The target is the beta subunit of prefoldin, a chaperone that holds unfolded proteins, from a Candidatus Aenigmatarchaeota archaeon. The site is mostly helical and draws on stretches near both ends of the chain. All structures and binding changes here are computed, not measured.

Target sequence: MTDDVQQLIAQAQSYQQQFQSIITQRETLKLQQLEIKKALEELEKTNEDTVYKISGPILIKTSKSDVKKELTEKSELISARLRTLEKSERLVKEKIEELRRKLEGGSEAGG

The binder is a nanobody, numbered sequentially along its chain, and it starts as: QVQLVESGGGLVQPGRSLRLSCAASGYTSSLRILAWYRQAPGKQRELVASILRGGRTLYADSVKGRFTISRDNGKNTVYLQMNSLKPEDTAVYYCNVILSLYWGQGTQVTVSS

Co-folded model of the target and the binder:
């Protein structure tokens, strides 16, 4: 009887850890997307046809249009990942709520 | 939405006692299963004690016989009496509704000479 409650708690702790991981990943991606947005805004301000891109330990001279395309594509990929994380977050929340209902509805009295 | 505030932490010597308090708002303790968790540096948060519906208590093996969870329904408050404290009990202690996804600041307990 008590091992059913302990098993539900262990399952829920695993989902609680997953939820924290999802939130952390989401916040990281949001910061990256904000940085890309700011870079794209600065690119719109310049009239230069070339800019410099950091590539590891070096700076590479490259076209403004190529960097703009590259940053836009990265932003779109981040947006897609954010949508996937939102879906995962909903699933984890549903699992936690399901486990909570089992504990509260079928707790010591029922199990 | 659960709103829980932990207090009562501090620095104590091994073998001493502390009593932690958890003030709950927005809920009555009779409607929810309340629990104490702790997290030591670099470790995962673990369940320490819970007071289940019906008044039954659960404890982690590492604290059985030393810690007591209790509830004062009149004040909507849950307590953790921690006796015979050891250095390995050093952690931030959190009070929460069991299976909550959101955590407060916690209260630091440090057991050291």
């Amino acid at each position: 009887m008590t091992d059913d409650v302990q098993q539900l708690i262990a399952q829920a702790q695993s989902y609680q850890q997953q939820f924290q991981s999802i939130i952390t990943q989401r916040e990281t991606l949001k910061l990256q997307q904000l940085e890309i947005k700011k870079a794209l805004e600065e690119l719109e301000k310049t009239n230069e046809d070339t800019v410099y891109k950091i590539s590891g330990p070096i700076l590479i001279k490259t076209s403004k249009s190529d960097v703009k395309k590259e940053l836009t594509e990265k932003s779109e990929l981040i947006s897609a990942r954010l949508r996937t994380l939102e879906k995962s977050e909903r699933l984890v929340k549903e699992k936690i709520e399901e486990l909570r209902r089992k504990l509260e509805g079928g707790s010591e009295a029922g199990g | 939405q659960v709103q829980l505030v932990e207090s009562g932490g501090g620095l104590v010597q091994p073998g001493r006692s502390l009593r932690l308090s958890c003030a709950a708002s927005g809920y009555t303790s009779s409607l929810r299963i309340l629990a104490w968790y702790r997290q030591a540096p670099g470790k995962q948060r673990e369940l320490v004690a819970s007071i289940l519906r019906g008044g039954r208590t659960l404890y982690a093996d590492s604290v059985k016989g030393r810690f007591t969870i209790s509830r004062d329904n009149g004040k909507n408050t849950v307590y953790l009496q921690m006796n015979s404290l050891k250095p390995e009990d050093t952690a931030v202690y959190y009070c929460n509704v069991i299976l909550s996804l959101y955590w407060g600041q916690g209260t630091q307990v440090t057991v050291s000479s």

At the outset, its CDR3 loop lies against target residues including Ile9, Gln16, Phe19, Ile96 and Leu103, while CDR1 and CDR2 reach the target's Glu104.

## Trial 1: Arg53

What does lysine in place of Arg53 do in the binder's CDR2? The modelled interaction gets stronger, making this the best design so far.

Arginine hydrogen-bonds to the backbone of the target's Glu104, while lysine rests against that residue and keeps the positive charge. In CDR3, Ile98 gains a backbone hydrogen bond to the target's Arg100 and the binder's Leu99 reaches Ile9, so the benefit may be partly indirect.

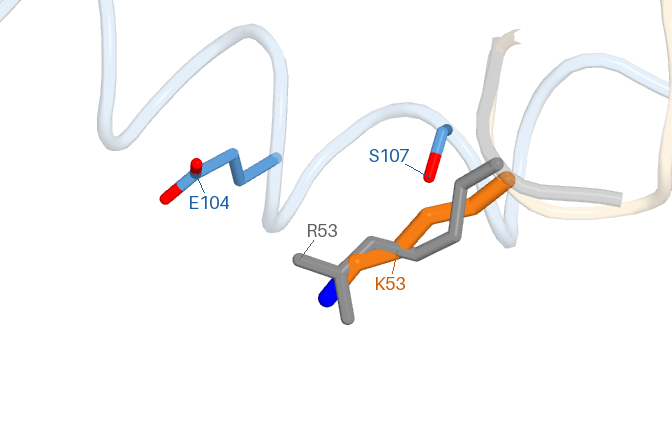
Lysine in place of Arg53 near Glu104 and Ser107, with the old side chain gray, the new one orange and target residues blue. Only one of the repeated predictions is pictured each time, with dashes for its possible hydrogen bonds; only those that persist from model to model count as bonds in the text.

## Trial 2: Ile33

How does CDR1 take leucine in place of Ile33? Computed binding drops sharply, and isoleucine stays.

Ile33 sits against the target's Leu103 and Glu104. With leucine, the nanobody cannot be placed reliably. The two side chains differ only in branching, which suggests that shape matters here.

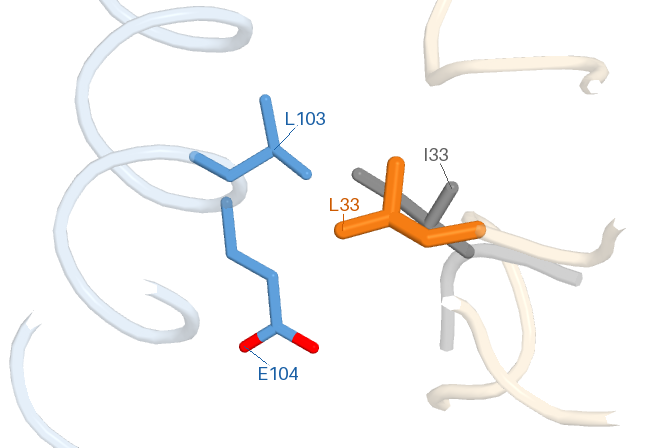
Leucine in place of Ile33, with the target's Leu103 and Glu104.

## Trial 3: Arg56 and Ser100

What about leucine in place of Arg56 in CDR2, with glutamine in place of Ser100 in CDR3? The pair is predicted to destabilize the complex severely and is dropped.

Arg56 only grazes the target's Thr2, while Ser100 makes a backbone hydrogen bond to Gln16. The variant has no dependable structure. Glutamine may crowd CDR3, but either change could be responsible.

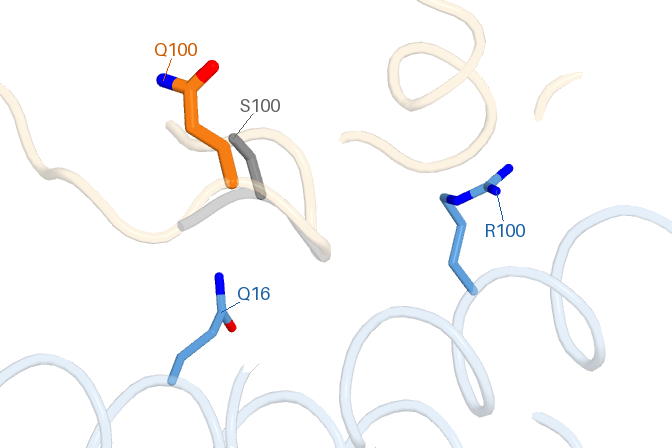
Glutamine in place of Ser100, with the target's Gln16 and Arg100.

## Trial 4: Ile33 and Leu99

What happens with alanine in place of Ile33 and phenylalanine in place of the binder's Leu99? Computed binding goes up, and both changes are carried forward.

Alanine gives up Leu103 and only brushes Glu104. Phenylalanine keeps leucine's contacts with the target's Ile9, Ala12, Leu99, Arg100 and Leu103, and adds Leu8 and Ile96. A broad nonpolar ring plausibly fills this greasy patch better, though alanine may share the credit.

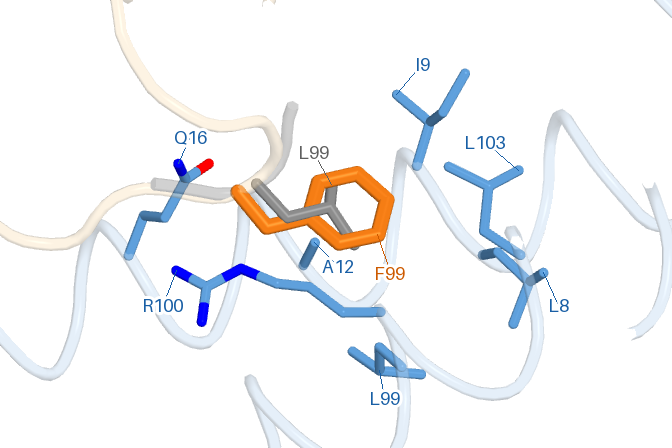
Phenylalanine in place of the binder's Leu99, among target residues including Leu8, Ile9, Ala12 and Leu103.

## Trial 5: Val97 and Ser100

How does CDR3 respond to lysine in place of Val97 and tyrosine in place of Ser100? The modelled interaction gets much weaker, so neither is kept.

Valine lightly touches the target's Arg100, whereas lysine ends up just reaching Gln16. Tyrosine retains the backbone bond to Gln16, but the nanobody shifts. Ile98 loses its bond to Arg100, and the framework's Gln44 and Leu47 let go of Gln17 and Ile9. New contacts elsewhere apparently do not compensate.

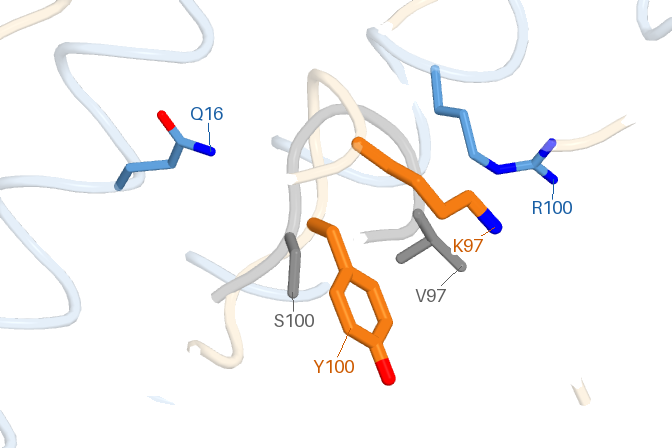
Tyrosine in place of Ser100 and lysine in place of Val97, with the target's Gln16 and Arg100.

## Trial 6: Phe99 and Tyr102

What comes of leucine in place of Phe99 and phenylalanine in place of Tyr102? Computed binding falls steeply, leaving the best design so far unchanged.

Leucine loses the target's Leu8, Ile9 and Ile96. Tyr102 lies against Phe19 and hydrogen-bonds to Lys93, but phenylalanine, lacking the hydroxyl, finds no lasting contact. The nanobody also moves, and both losses may contribute.

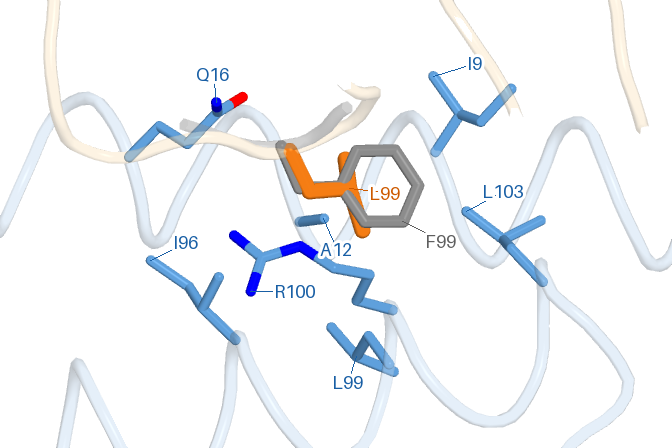
Leucine in place of Phe99, with target residues including Ile9, Ile96 and Leu103.

## Trial 7: Ile98

What does tryptophan in place of Ile98 do? It is predicted to destabilize the complex greatly and is set aside.

Ile98 rests on the target's Leu103 and bonds through the backbone to Arg100. With tryptophan, no trustworthy placement emerges. The double ring is probably too bulky for this part of CDR3.

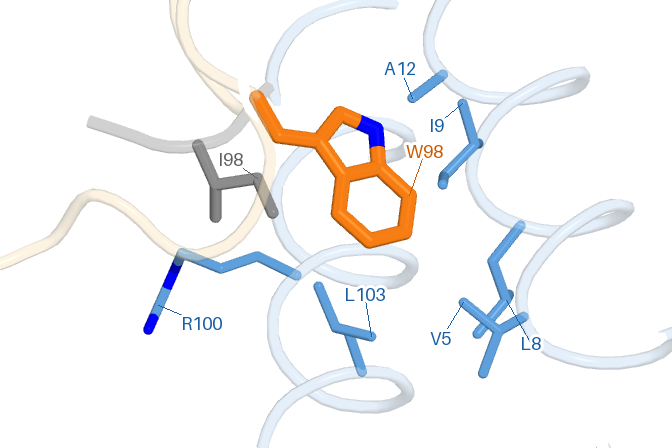
Tryptophan in place of Ile98, with target residues including Ile9, Arg100 and Leu103.

## Trial 8: Lys53 and Phe99

How about proline in place of Lys53, together with leucine in place of Phe99? The modelled interaction becomes far weaker, and both are discarded.

Proline still meets the target's Glu104, though without a positive charge. Leucine again gives up Leu8, Ile9 and Ile96, even as the binder's Ile98 picks up Ile9. The repeat points toward the ring's value, although neither trial tests its removal alone.

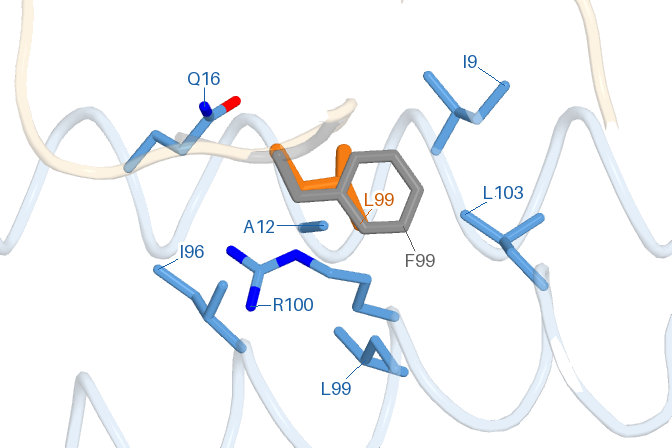
Leucine in place of Phe99, among target residues including Ile9, Ala12 and Ile96.

## Trial 9: Val97 and Ser100

What follows from arginine in place of Val97 and alanine in place of Ser100? Together they are predicted to stabilize the complex, giving a new best design so far.

Arginine forms a salt bridge with the target's Glu97 and lies along Arg100, despite their like charges. Alanine preserves the backbone bond to Gln16, and the binder's Tyr102 settles against Lys93. The salt bridge is an appealing explanation, but lysine at 97 fared poorly alongside tyrosine at 100, so arginine's reach, a small side chain at 100, or both may matter.

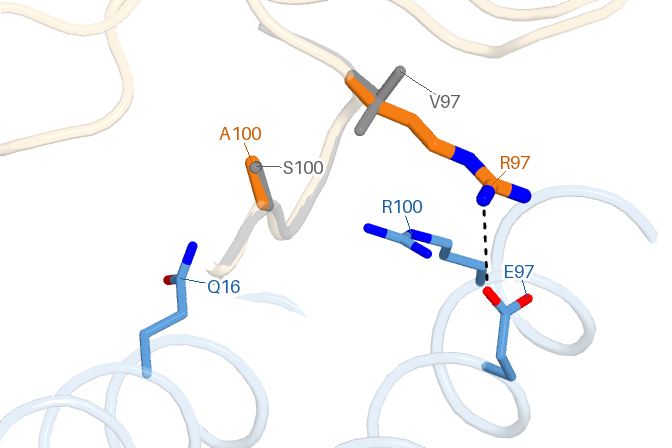
Arginine in place of Val97 and alanine in place of Ser100, with the target's Gln16, Glu97 and Arg100.

## Trial 10: Ala33 and Phe99

What about isoleucine in place of Ala33, with tyrosine in place of Phe99? Computed binding goes down a long way, so alanine and phenylalanine remain.

The nanobody shifts, and isoleucine now meets the target's Ile9 and Leu103. Tyrosine hydrogen-bonds to Glu104 but abandons Ile9, Ala12, Leu99 and Leu103. Its hydroxyl may suit that nonpolar patch poorly, or the larger residue at 33 may compete for room.

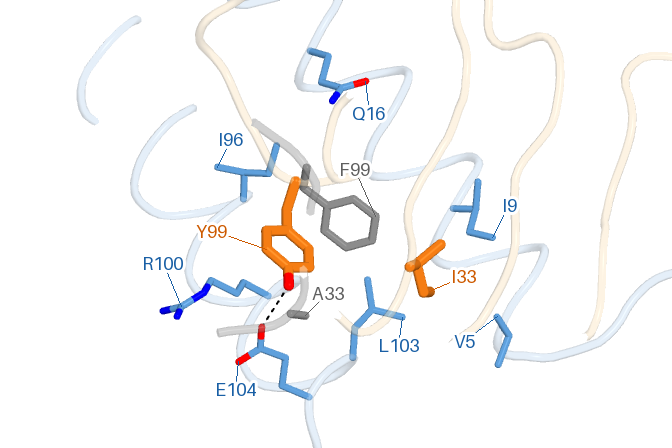
Tyrosine in place of Phe99 and isoleucine in place of Ala33, with target residues including Ile9, Leu103 and Glu104.

## Trial 11: Arg56 and Arg97

What do aspartate in place of Arg56 and glutamate in place of Arg97 do? These charge reversals are predicted to destabilize the complex badly and go no further.

Position 56 has only glancing contacts before and after. At 97, the salt bridge to the target's Glu97 disappears, and glutamate merely skims Gln16. The binder moves, pulling Leu47, Leu52 and Lys53 off their partners. Repulsion from Glu97 is one plausible cause.

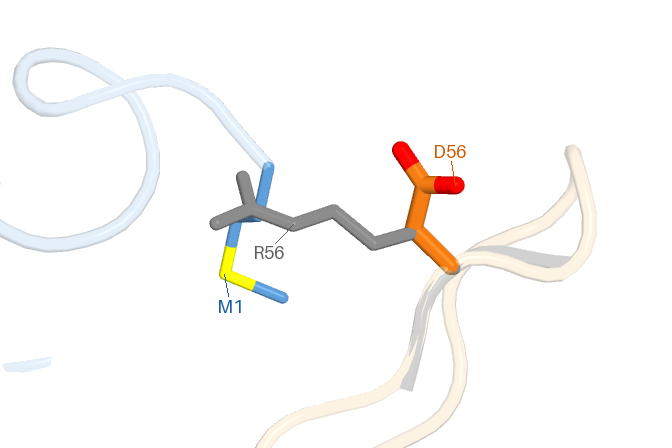
Aspartate in place of Arg56 near the target's Met1, with the old binder laid onto the new pose.

## Trial 12: Ile98 and Leu101

How does CDR3 handle tyrosine in place of Ile98 and tryptophan in place of Leu101? The modelled interaction weakens drastically, and neither change stays.

Leu101 nestles among the target's Gln16, Phe19, Val92, Lys93 and Ile96, while Ile98 covers Leu103. The variant's position is too uncertain to read contacts from. Crowding seems likely, and the earlier tryptophan suggests that a ring at 98 could be enough.

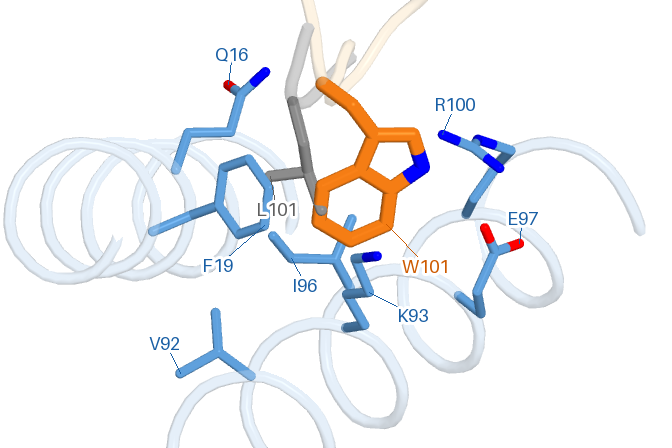
Tryptophan in place of Leu101, with target residues including Phe19, Val92 and Ile96.

## Trial 13: Leu58

What does methionine in place of Leu58 do in CDR2? Computed binding holds about steady, and leucine is retained.

Both side chains touch the target's Val5, and the longer methionine also reaches Leu103. An extra contact need not bring a predicted gain.

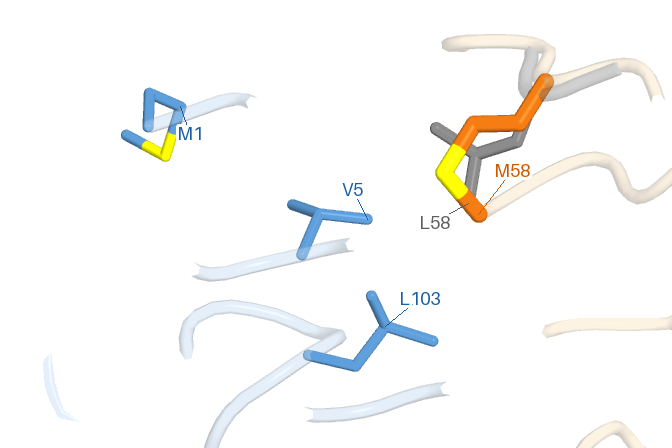
Methionine in place of Leu58, with the target's Met1, Val5 and Leu103.

## Trial 14: Leu101 and Tyr102

What happens with phenylalanine in place of Leu101 and arginine in place of Tyr102? The modelled interaction gets weaker, so the pair is left behind.

Phenylalanine meets the same target residues as leucine. Arginine loses tyrosine's hydrogen bond to Lys93 and only brushes Phe19 and Ile23. That makes 102 the more visible loss, though the ring at 101 may also cost something.

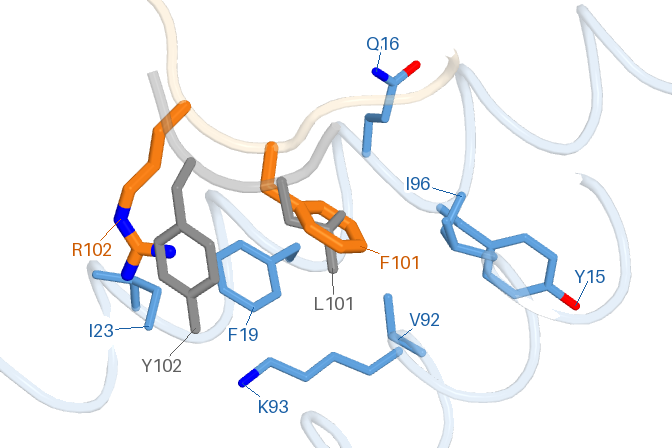
Phenylalanine in place of Leu101 and arginine in place of Tyr102, with target residues including Phe19, Ile23 and Lys93.

## Trial 15: Tyr59 and Leu101

How about alanine in place of Tyr59 in CDR2, with tyrosine in place of Leu101? Computed binding goes down, and the best design so far stands.

Alanine loses a faint contact with the target's Met1. Tyrosine at 101 hydrogen-bonds to Glu97 but leaves Gln16 and Val92. The binder's Arg97 switches its salt bridge from Glu97 to Glu104, and Phe99 loses Ile96. The new polar contacts seem a poor trade for that packing.

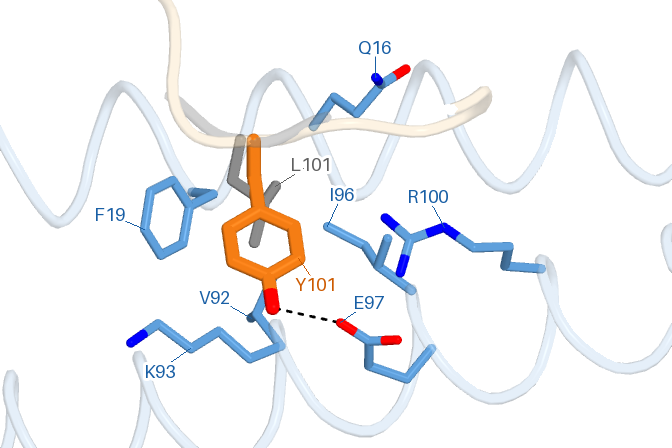
Tyrosine in place of Leu101, with target residues including Phe19, Ile96 and Glu97.

## Trial 16: Leu101

What does glutamate in place of Leu101 do? The complex is predicted to be far less stable, and leucine stays.

Glutamate forms a salt bridge with the target's Arg100, but sits near the like-charged Glu97 and loses Gln16, Val92 and Lys93. The binder's Arg97 again turns to Glu104, and Phe99 again loses Ile96. This lone change suggests the pocket favors nonpolar packing over a negative charge.

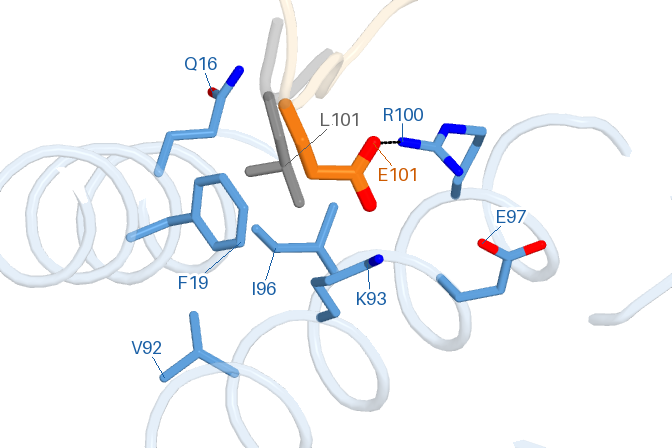
Glutamate in place of Leu101, with target residues including Phe19, Glu97 and Arg100.

## What the target wants

The best design overall comes from trial 9 and carries Ala33, Lys53, Arg97, Phe99 and Ala100. Its predicted interface is confident, and its computed binding is far above that of the start.

Final sequence: QVQLVESGGGLVQPGRSLRLSCAASGYTSSLRALAWYRQAPGKQRELVASILKGGRTLYADSVKGRFTISRDNGKNTVYLQMNSLKPEDTAVYYCNRIFALYWGQGTQVTVSS

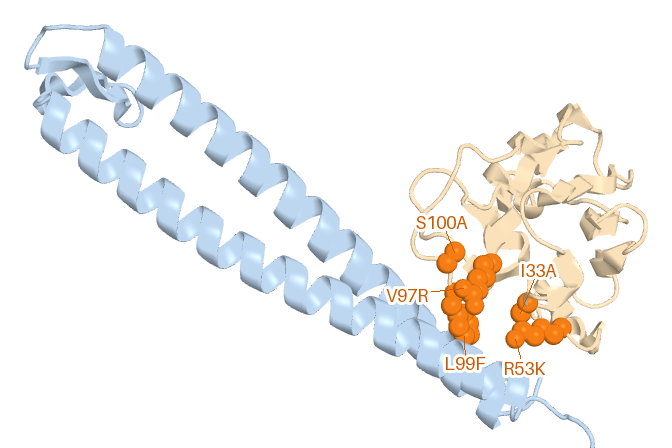
The final complex, with the target pale blue, the binder pale orange and side chains that differ from the start as orange spheres.

The predictions favor an interface carried by the binder's CDR3. They favor phenylalanine at 99 on the nonpolar patch around the target's Ile9, Ala12, Ile96 and Leu103, with compact, greasy side chains at 98 and 101. Position 100 appears best kept small, since its bond to Gln16 uses the backbone. Tyrosine at 102 offers a ring for Phe19 and a hydroxyl for Lys93.

Around this core, the favored design puts the binder's Arg97 by the target's Glu97 and Lys53 by Glu104, with alanine at 33. The binder's Gln44, Leu47, Leu52 and Leu58 add supporting contacts.

The clearest things to avoid, each tested alone, are leucine at 33, tryptophan at 98 and glutamate at 101. Paired changes also argue, less firmly, against bulk at 100, rings at 101, a negative charge at 97, and replacing Phe99 or Tyr102.